The target is a carboxypeptidase regulatory-like domain-containing protein from Comamonadaceae.

Target sequence: MRKFLFALAAVPAMALAQAPTATSPAAYRCGGVGQDEQQAMKAQAASHDAMLTFAVDNGAYLADVEVQIRDARGATVLQARCGGPLMLVDLPQAGHYLITATAKGQTLRRSAQIGGGGKPERLAFIWPVG

Starting nanobody, numbered sequentially along the chain: QVQLVESGGGLVQAGGSLRLSCAASGSPISIYSVGWYRQAPGKQRDFLAVIRSNGRTKYADSVKGRFTISRDNAKNTAYLQMNSLKVEDTAVYYCAAEDLLGGGEQYWGQGTQVTVSS

Predicted complex (target, then binder):
């Protein structure tokens, strides 16, 4: 593990691809730790493929969620720990994706169809409070 | 970091066309998602279109079919072709660049005025 590994998590997956057309890794931004940032990120969602929201079922936002996104082939296009309750995501291609989010010892799953319309996918992952 | 300058705005009759340019300096435009936005007086800034570093594009429903975003990496410039303009398109138009892989910093141009007369 390199100590400055932002490129590592994205770059090795893309560096291993030898297909004739290289795809960019999935891009993301985590945040939403305060009300101003939450409002700004929600307003920005329109230019992105998806916005993920992490919360417990009492309504409180949840941070430190481990997120994995796999494409229809089962290949991982994103793996990241999100330090805030909101995640904006741009995926490398249109298609069907499986998103898993792990927090509080539980893994939740949602699927998304990207590129079928102009609106972002908005997905909530809600864990039980206890 | 990147600096962005919009140009190509002006006065145009309804039904007409304009092409806006977003010239980048200080960094290659190719590494960013470049978007166009507009703001009319008293309104919030609206998303119009984005071209991502991989070439994928996305449009707001209000402009789909009339506006086309593009990029020329050799000229370090992004464009917004606006056709079939309406009086409602009157606004200040902004370009913005975002590097999500580099922490999500956004960089904005100063804006260019587009006025569509009836």
């Amino acid at each position: 593990m390199r100590k400055f590994l932002f490129a590592l998590a994205a770059v090795p997956a893309m560096a291993l691809a030898q297909a004739p057309t290289a795809t960019s890794p999935a891009a993301y931004r985590c945040g939403g730790v305060g009300q101003d940032e939450q409002q700004a990120m929600k307003a920005q969602a329109a230019s992105h493929d998806a916005m993920l929201t992490f919360a417990v079922d009492n309504g409180a936002y949840l941070a430190d969620v481990e997120v994995q996104i796999r494409d229809a082939r089962g290949a991982t296009v994103l793996q990241a720990r999100c330090g805030g309750p909101l995640m904006l995501v741009d995926l490398p291609q249109a298609g069907h994706y499986l998103i898993t989010a792990t927090a509080k010892g539980q893994t939740l799953r949602r699927s998304a169809q990207i590129g079928g319309g102009g609106k972002p996918e908005r997905l909530a992952f809600i864990w039980p409070v206890g | 970091q990147v600096q962005l300058v919009e140009s190509g705005g002006g006065l145009v009759q309804a039904g007409g066309s304009l092409r806006l340019s977003c010239a980048a300096s200080g960094s290659p435009i190719s590494i960013y998602s470049v978007g166009w936005y507009r703001q009319a007086p008293g309104k919030q800034r609206d998303f119009l279109a984005v071209i991502r570093s991989n070439g994928r594009t996305k449009y707001a429903d209000s402009v789909k079919g009339r506006f086309t975003i593009s990029r020329d990496n050799a000229k370090n410039t992004a464009y917004l072709q606006m056709n079939s303009l309406k009086v409602e398109d009157t606004a200040v138009y902004y370009c913005a660049a975002e590097d999500l892989l580099g922490g999500g910093e956004q960089y904005w141009g100063q804006g260019t005025q587009v006025t569509v007369s009836s």

All structures and outcomes here are computed predictions, not laboratory measurements.

Q: The nanobody's Arg52, in CDR2, forms salt bridges with target Asp49 and Asp90. In CDR3, Leu100 nestles among target Ala27, Tyr28, Arg29, His48 and Asp90, and Gln106 hydrogen-bonds to target Gln44. Do R52Y, L100P and Q106R together damage predicted binding?

A: They do, severely, and the starting design remains the incumbent, the best so far. No reliable bound arrangement emerges. Lost charge pairing and packing are plausible causes, but the blame cannot be divided.

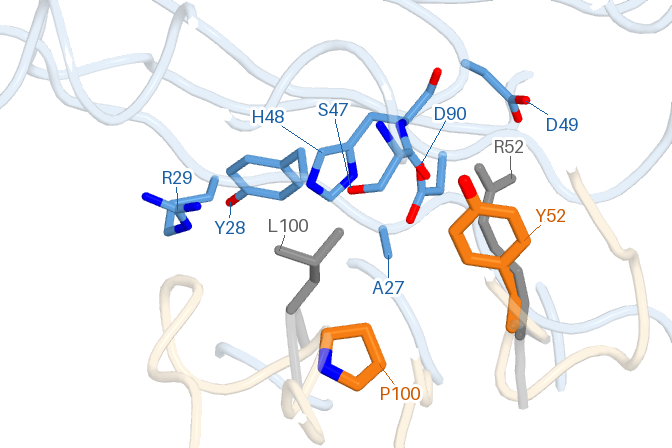
R52Y and L100P overlaid on the earlier pose near target Ala27, Asp49 and Asp90, with old side chains gray, new ones orange and target residues blue. The close-ups each come from a single predicted structure, whose polar contacts are dashed; the discussion ignores those that don't recur across predictions.

Q: Binder Asp99, in CDR3, has no persistent target contact. Is D99N predicted to bind tighter, looser or the same?

A: Tighter, and this variant becomes the incumbent. Asn99 makes no persistent contact either, so contacts do not explain the predicted gain.

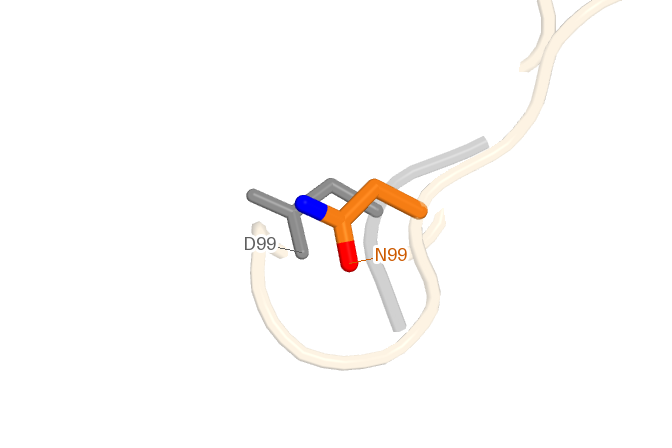
D99N, with no target residue near enough to draw.

Q: Lys58, in CDR2, hydrogen-bonds to the target backbone at Ala46 and His48 and rests against Gly118. Does K58R cost any binding?

A: Yes, predicted binding weakens, so lysine stays. Arginine keeps those bonds, adds one to the target's Gly118 backbone and touches its Ser47. These contacts leave the loss unexplained.

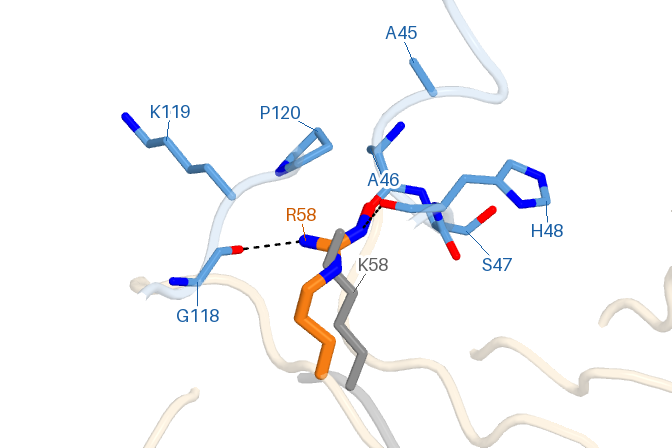
K58R beside target Ala46, Ser47, His48 and Gly118.

Q: Besides pairing with target Asp49 and Asp90, binder Arg52 hydrogen-bonds to the target's Ser47 backbone. Does R52N harm binding?

A: It does; modelled binding suffers greatly, and the variant is dropped. Asn52 only grazes the aspartates, and binder Asn54 loses its bond to target Pro92. Asparagine probably lacks the necessary reach and charge, and a salt bridge gained between binder Glu98 and target Arg29 does not compensate.

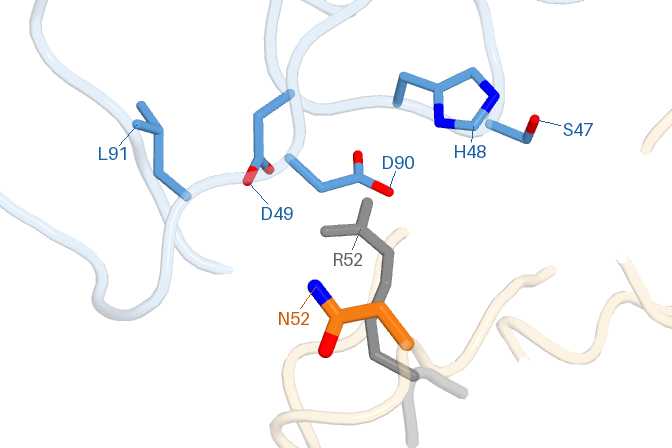
R52N with target Ser47, Asp49 and Asp90.

Q: Leu101, in CDR3, lies against target Ala27. What is the verdict on L101R: tighter, looser or the same?

A: Tighter in the prediction, so L101R joins the incumbent. Arg101 retains that contact, reaches target Thr23 and hydrogen-bonds to the backbone of target Ser24 and Pro25. Its long stem likely replaces leucine's packing while its tip donates bonds to carbonyl oxygens.

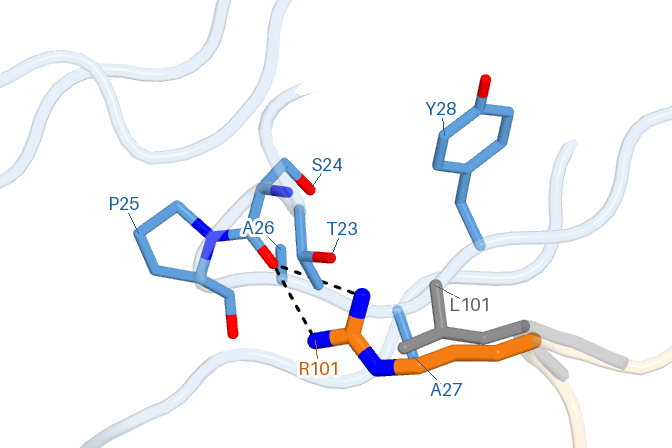
L101R alongside target Thr23 through Tyr28.

Q: Asn54, in CDR2, hydrogen-bonds to the backbone of target Pro92. Does N54V cost anything?

A: Yes, some predicted binding is lost, and the incumbent stands. Val54 makes no lasting contact, and binder Arg101 loses its bond to target Ser24. Valine's side chain cannot hydrogen-bond, which probably accounts for the decline.

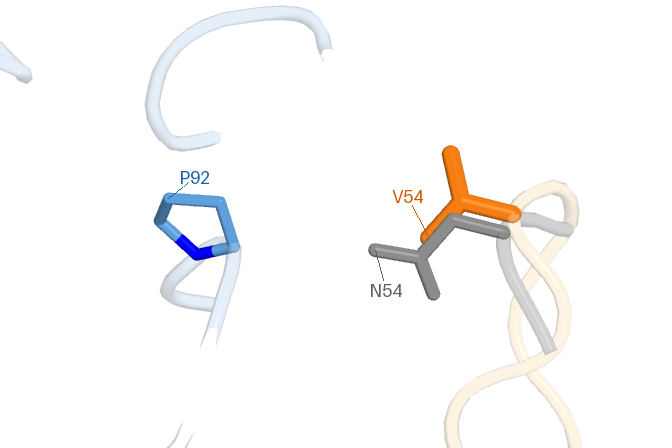
N54V next to target Pro92.

Q: Binder Leu100 sits among target Ala27, Tyr28, Arg29, His48 and Asp90. Does L100N damage binding?

A: It does; predicted binding falls sharply, so leucine stays. Asn100 hydrogen-bonds to target Asp90 but gives up the packing, and neighbouring Arg101 loses its bonds to target Ser24 and Pro25. Leucine seems to be a hydrophobic anchor that also positions the loop.

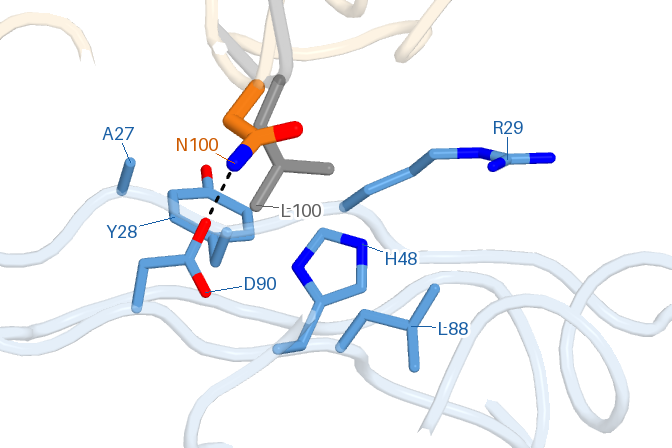
L100N among target Ala27, Tyr28, Arg29, His48 and Asp90.

Q: The backbone of Gly104, in CDR3, hydrogen-bonds to target Gln44. Is modelled binding with G104P tighter, looser or the same?

A: About the same, and the mutation is not kept. Pro104 loses that bond and leans on target Arg29, perhaps an even trade.

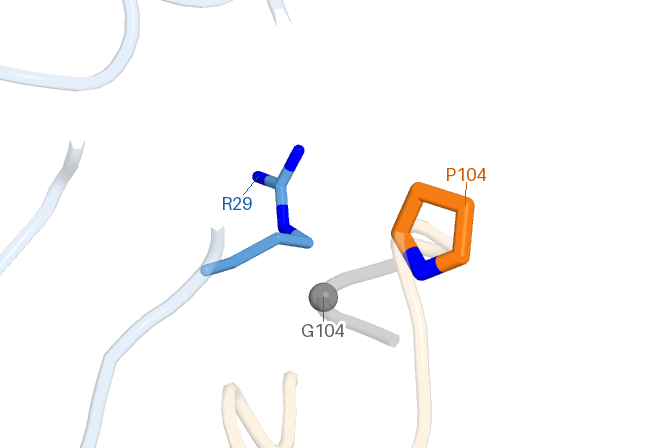
G104P near target Arg29.

Q: In CDR3, Glu98 hydrogen-bonds to target Gln44 and His48, Gly102 has no lasting contact, and Gln106 touches and bonds to target Gln44. Do E98D, G102L and Q106R together cost any binding?

A: No, predicted binding improves, and all three enter the incumbent. Asp98 only brushes the target and Leu102 finds no steady partner, while Arg106 stays against target Gln44 and hydrogen-bonds to its Ser47. Binder Leu100 now reaches target Val89, binder Arg101 bonds to the target's Ala26 backbone, and the binder's Gly103 backbone bonds to target Arg29. The loop may be seated better, though no single mutation can take the credit.

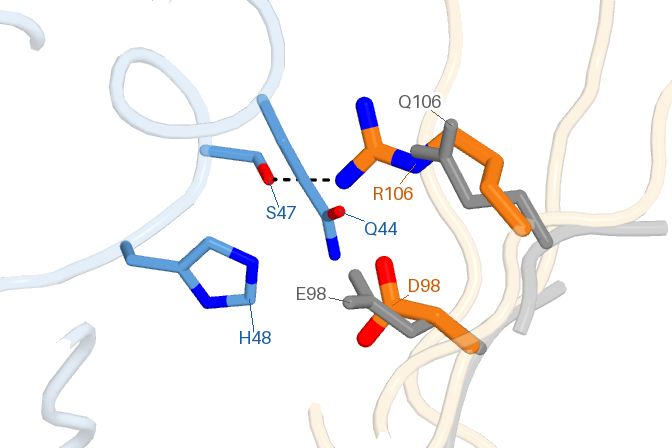
E98D and Q106R with target Gln44, Ser47 and His48.

Q: Binder Arg52 still engages target Ser47, Asp49 and Asp90. Does R52A hurt binding?

A: It does; the computed loss is large, and arginine stays. Ala52 holds no contact, and new hydrogen bonds from binder Asp98 to target Gln44 and His48 bring no rescue. As with asparagine, the acidic pair probably misses its positive partner.

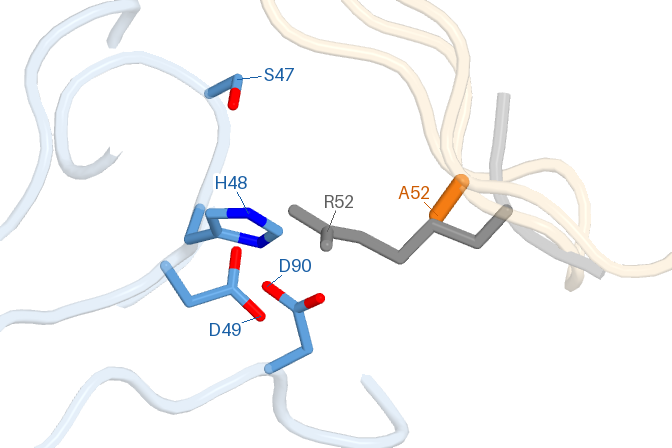
R52A with target Ser47, Asp49 and Asp90.

Q: Arg56, in CDR2, pairs with target Asp49, bonds to the target backbone at Leu91 and Gly115, and touches its Gln93. Binder Arg52 bridges both target aspartates, and binder Arg106 meets target Gln44 and Ser47. With R52Y, R56W and R106K, is predicted binding tighter, looser or the same?

A: Far looser, and the variant is discarded. It cannot be placed on the target with confidence. Replacing both CDR2 charge partners of target Asp49 with bulky aromatics is a likely, though unisolated, cause.

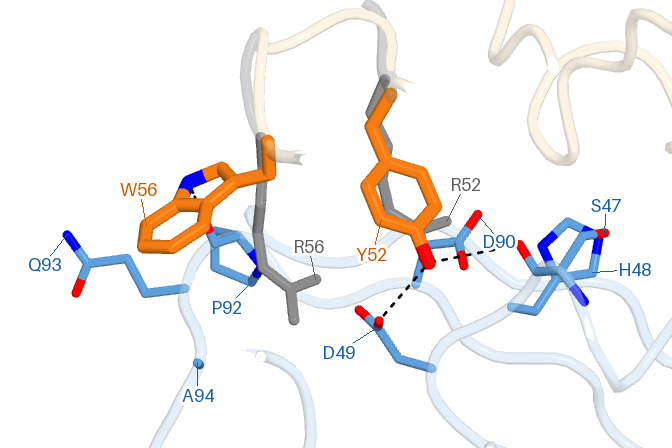
R56W and R52Y near target Asp49, Asp90 and Gln93.

Q: Val50, in CDR2, skims target Ser47. Binder Leu100 fills the patch around target Tyr28 and Val89, and binder Gly104 bonds to target Gln44. Is there a cost to combining V50S, L100Y and G104P?

A: Yes, predicted binding drops steeply, and the incumbent stays. The bound position is uncertain. Since G104P alone is tolerated in an earlier incumbent, tyrosine may be too bulky for leucine's place, although V50S could contribute.

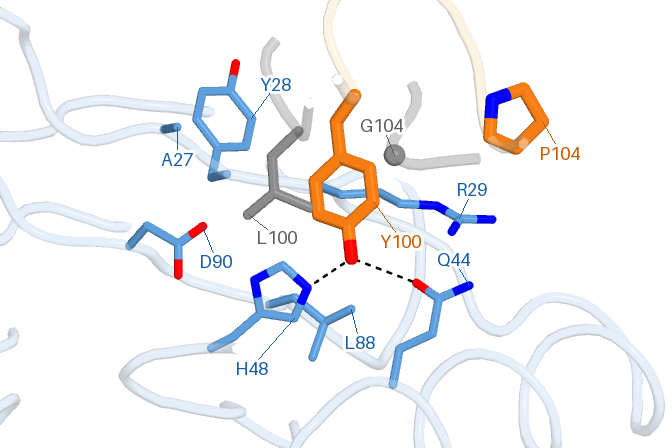
L100Y and G104P with target Tyr28, Arg29, Gln44 and Asp90.

Q: Tyr59, in CDR2, shares a backbone-to-backbone hydrogen bond with target Gly118. Does Y59F damage binding?

A: It doesn't; modelled binding is stable, and the incumbent is unchanged. Phe59 only grazes that glycine, suggesting that neither the bond nor the hydroxyl is essential.

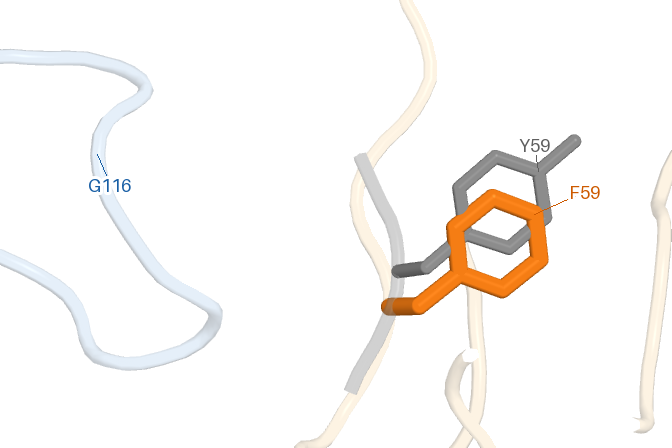
Y59F near target Gly116.

Q: Binder Arg56 pairs with target Asp49, binder Arg101 bonds along the target's Ser24 to Ala26 backbone, and binder Gly103 bonds to target Arg29. What is the verdict on R56Q, R101Y and G103E: tighter, looser or the same?

A: Much looser by prediction, so none is kept. Gln56 bonds to the target backbone at Leu91 and Pro92 but forms no salt bridge. Tyr101 retains only target Ala26 and Ala27, and Glu103 has no steady partner. CDR3 also loses its contact with target Val89 and a bond to target Gln44. Losses across both loops probably add up.

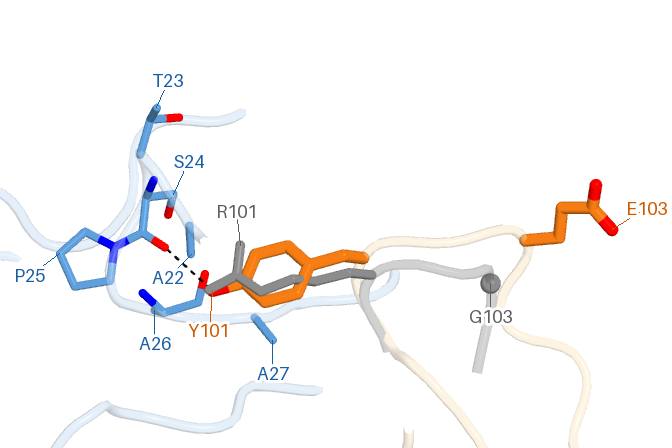
R101Y and G103E with target Ala22 through Ala27.

Q: Binder Tyr59 meets target Gly118 through its backbone. Does Y59K cost anything?

A: No, predicted binding holds about level, and tyrosine stays. Lys59 makes backbone bonds with target Gly116 and Gly118, and binder Lys58 gains contact with the former. Contact through the backbone may explain why phenylalanine and lysine are both tolerated.

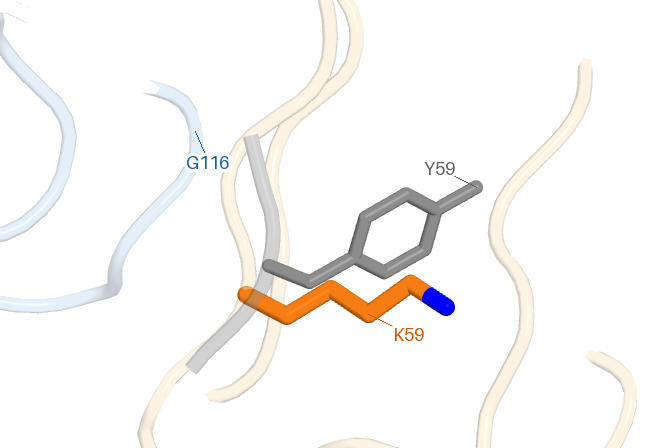
Y59K near target Gly116.

Q: Binder Lys58 bonds to target Ala46 and His48, binder Asp98 brushes target Gln44, Ser47 and His48, and binder Arg101 runs along target Thr23 to Ala27. Do K58R, D98E and R101G damage binding?

A: They do; predicted binding suffers, and the variant is rejected. Arg58 loses the Ala46 bond but gains target Gly118 and Lys119 backbone bonds and a salt bridge to target Asp49. Glu98 bonds to target His48, Gly101 scarcely reaches the target, and binder Gly104 loses its bond to target Gln44. Removing Arg101 plausibly hurts, but K58R is also unfavorable alone.

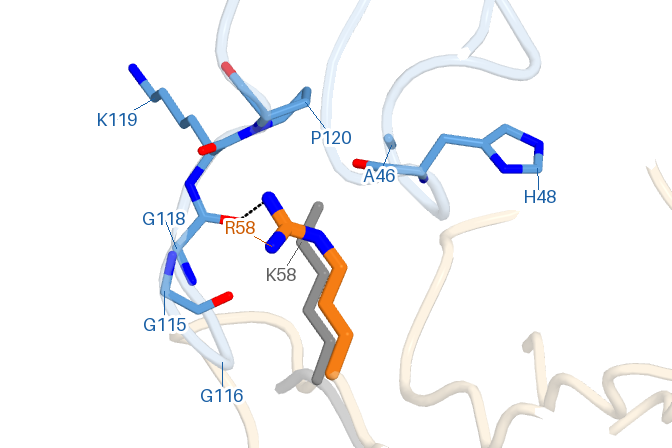
K58R with target Ala46, His48, Gly118 and Lys119.

The best design carries E98D, D99N, L101R, G102L and Q106R. It is predicted to bind far better than the start, with a confidently modelled interface.

Final sequence: QVQLVESGGGLVQAGGSLRLSCAASGSPISIYSVGWYRQAPGKQRDFLAVIRSNGRTKYADSVKGRFTISRDNAKNTAYLQMNSLKVEDTAVYYCAADNLRLGGERYWGQGTQVTVSS

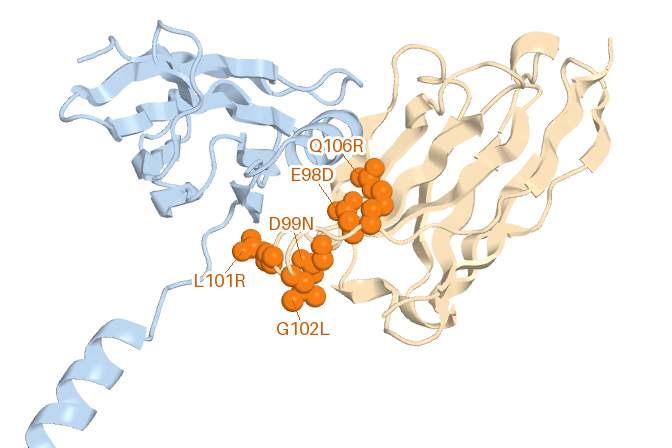
The final complex, with the target pale blue, the binder pale orange and side chains that differ from the start as orange spheres.

Against this target, the predictions favor a long, positive side chain at binder position 52, facing target Asp49 and Asp90, and a moderately sized hydrophobic one at position 100, in the patch around target Tyr28. Arginine and leucine fill these roles. At binder position 101 they favor arginine, which can bond along the target's Ser24 to Ala26 backbone.

Binder Asn54 and Lys58 fare better than the replacements tried, and neutral Asn99 beats aspartate. Support for binder Arg56, and for Asp98, Leu102 and Arg106 as a set, comes only from combined mutations. Framework Tyr37 and Phe47 meet target Ser47 but are untested, while binder positions 59 and 104 tolerate the single mutations tried.

The predictions argue against shortening and neutralizing Arg52, making Leu100 polar, or putting valine at position 54, and less certainly against proline or tyrosine at position 100. They also warn against choosing a side chain merely because it makes more contacts.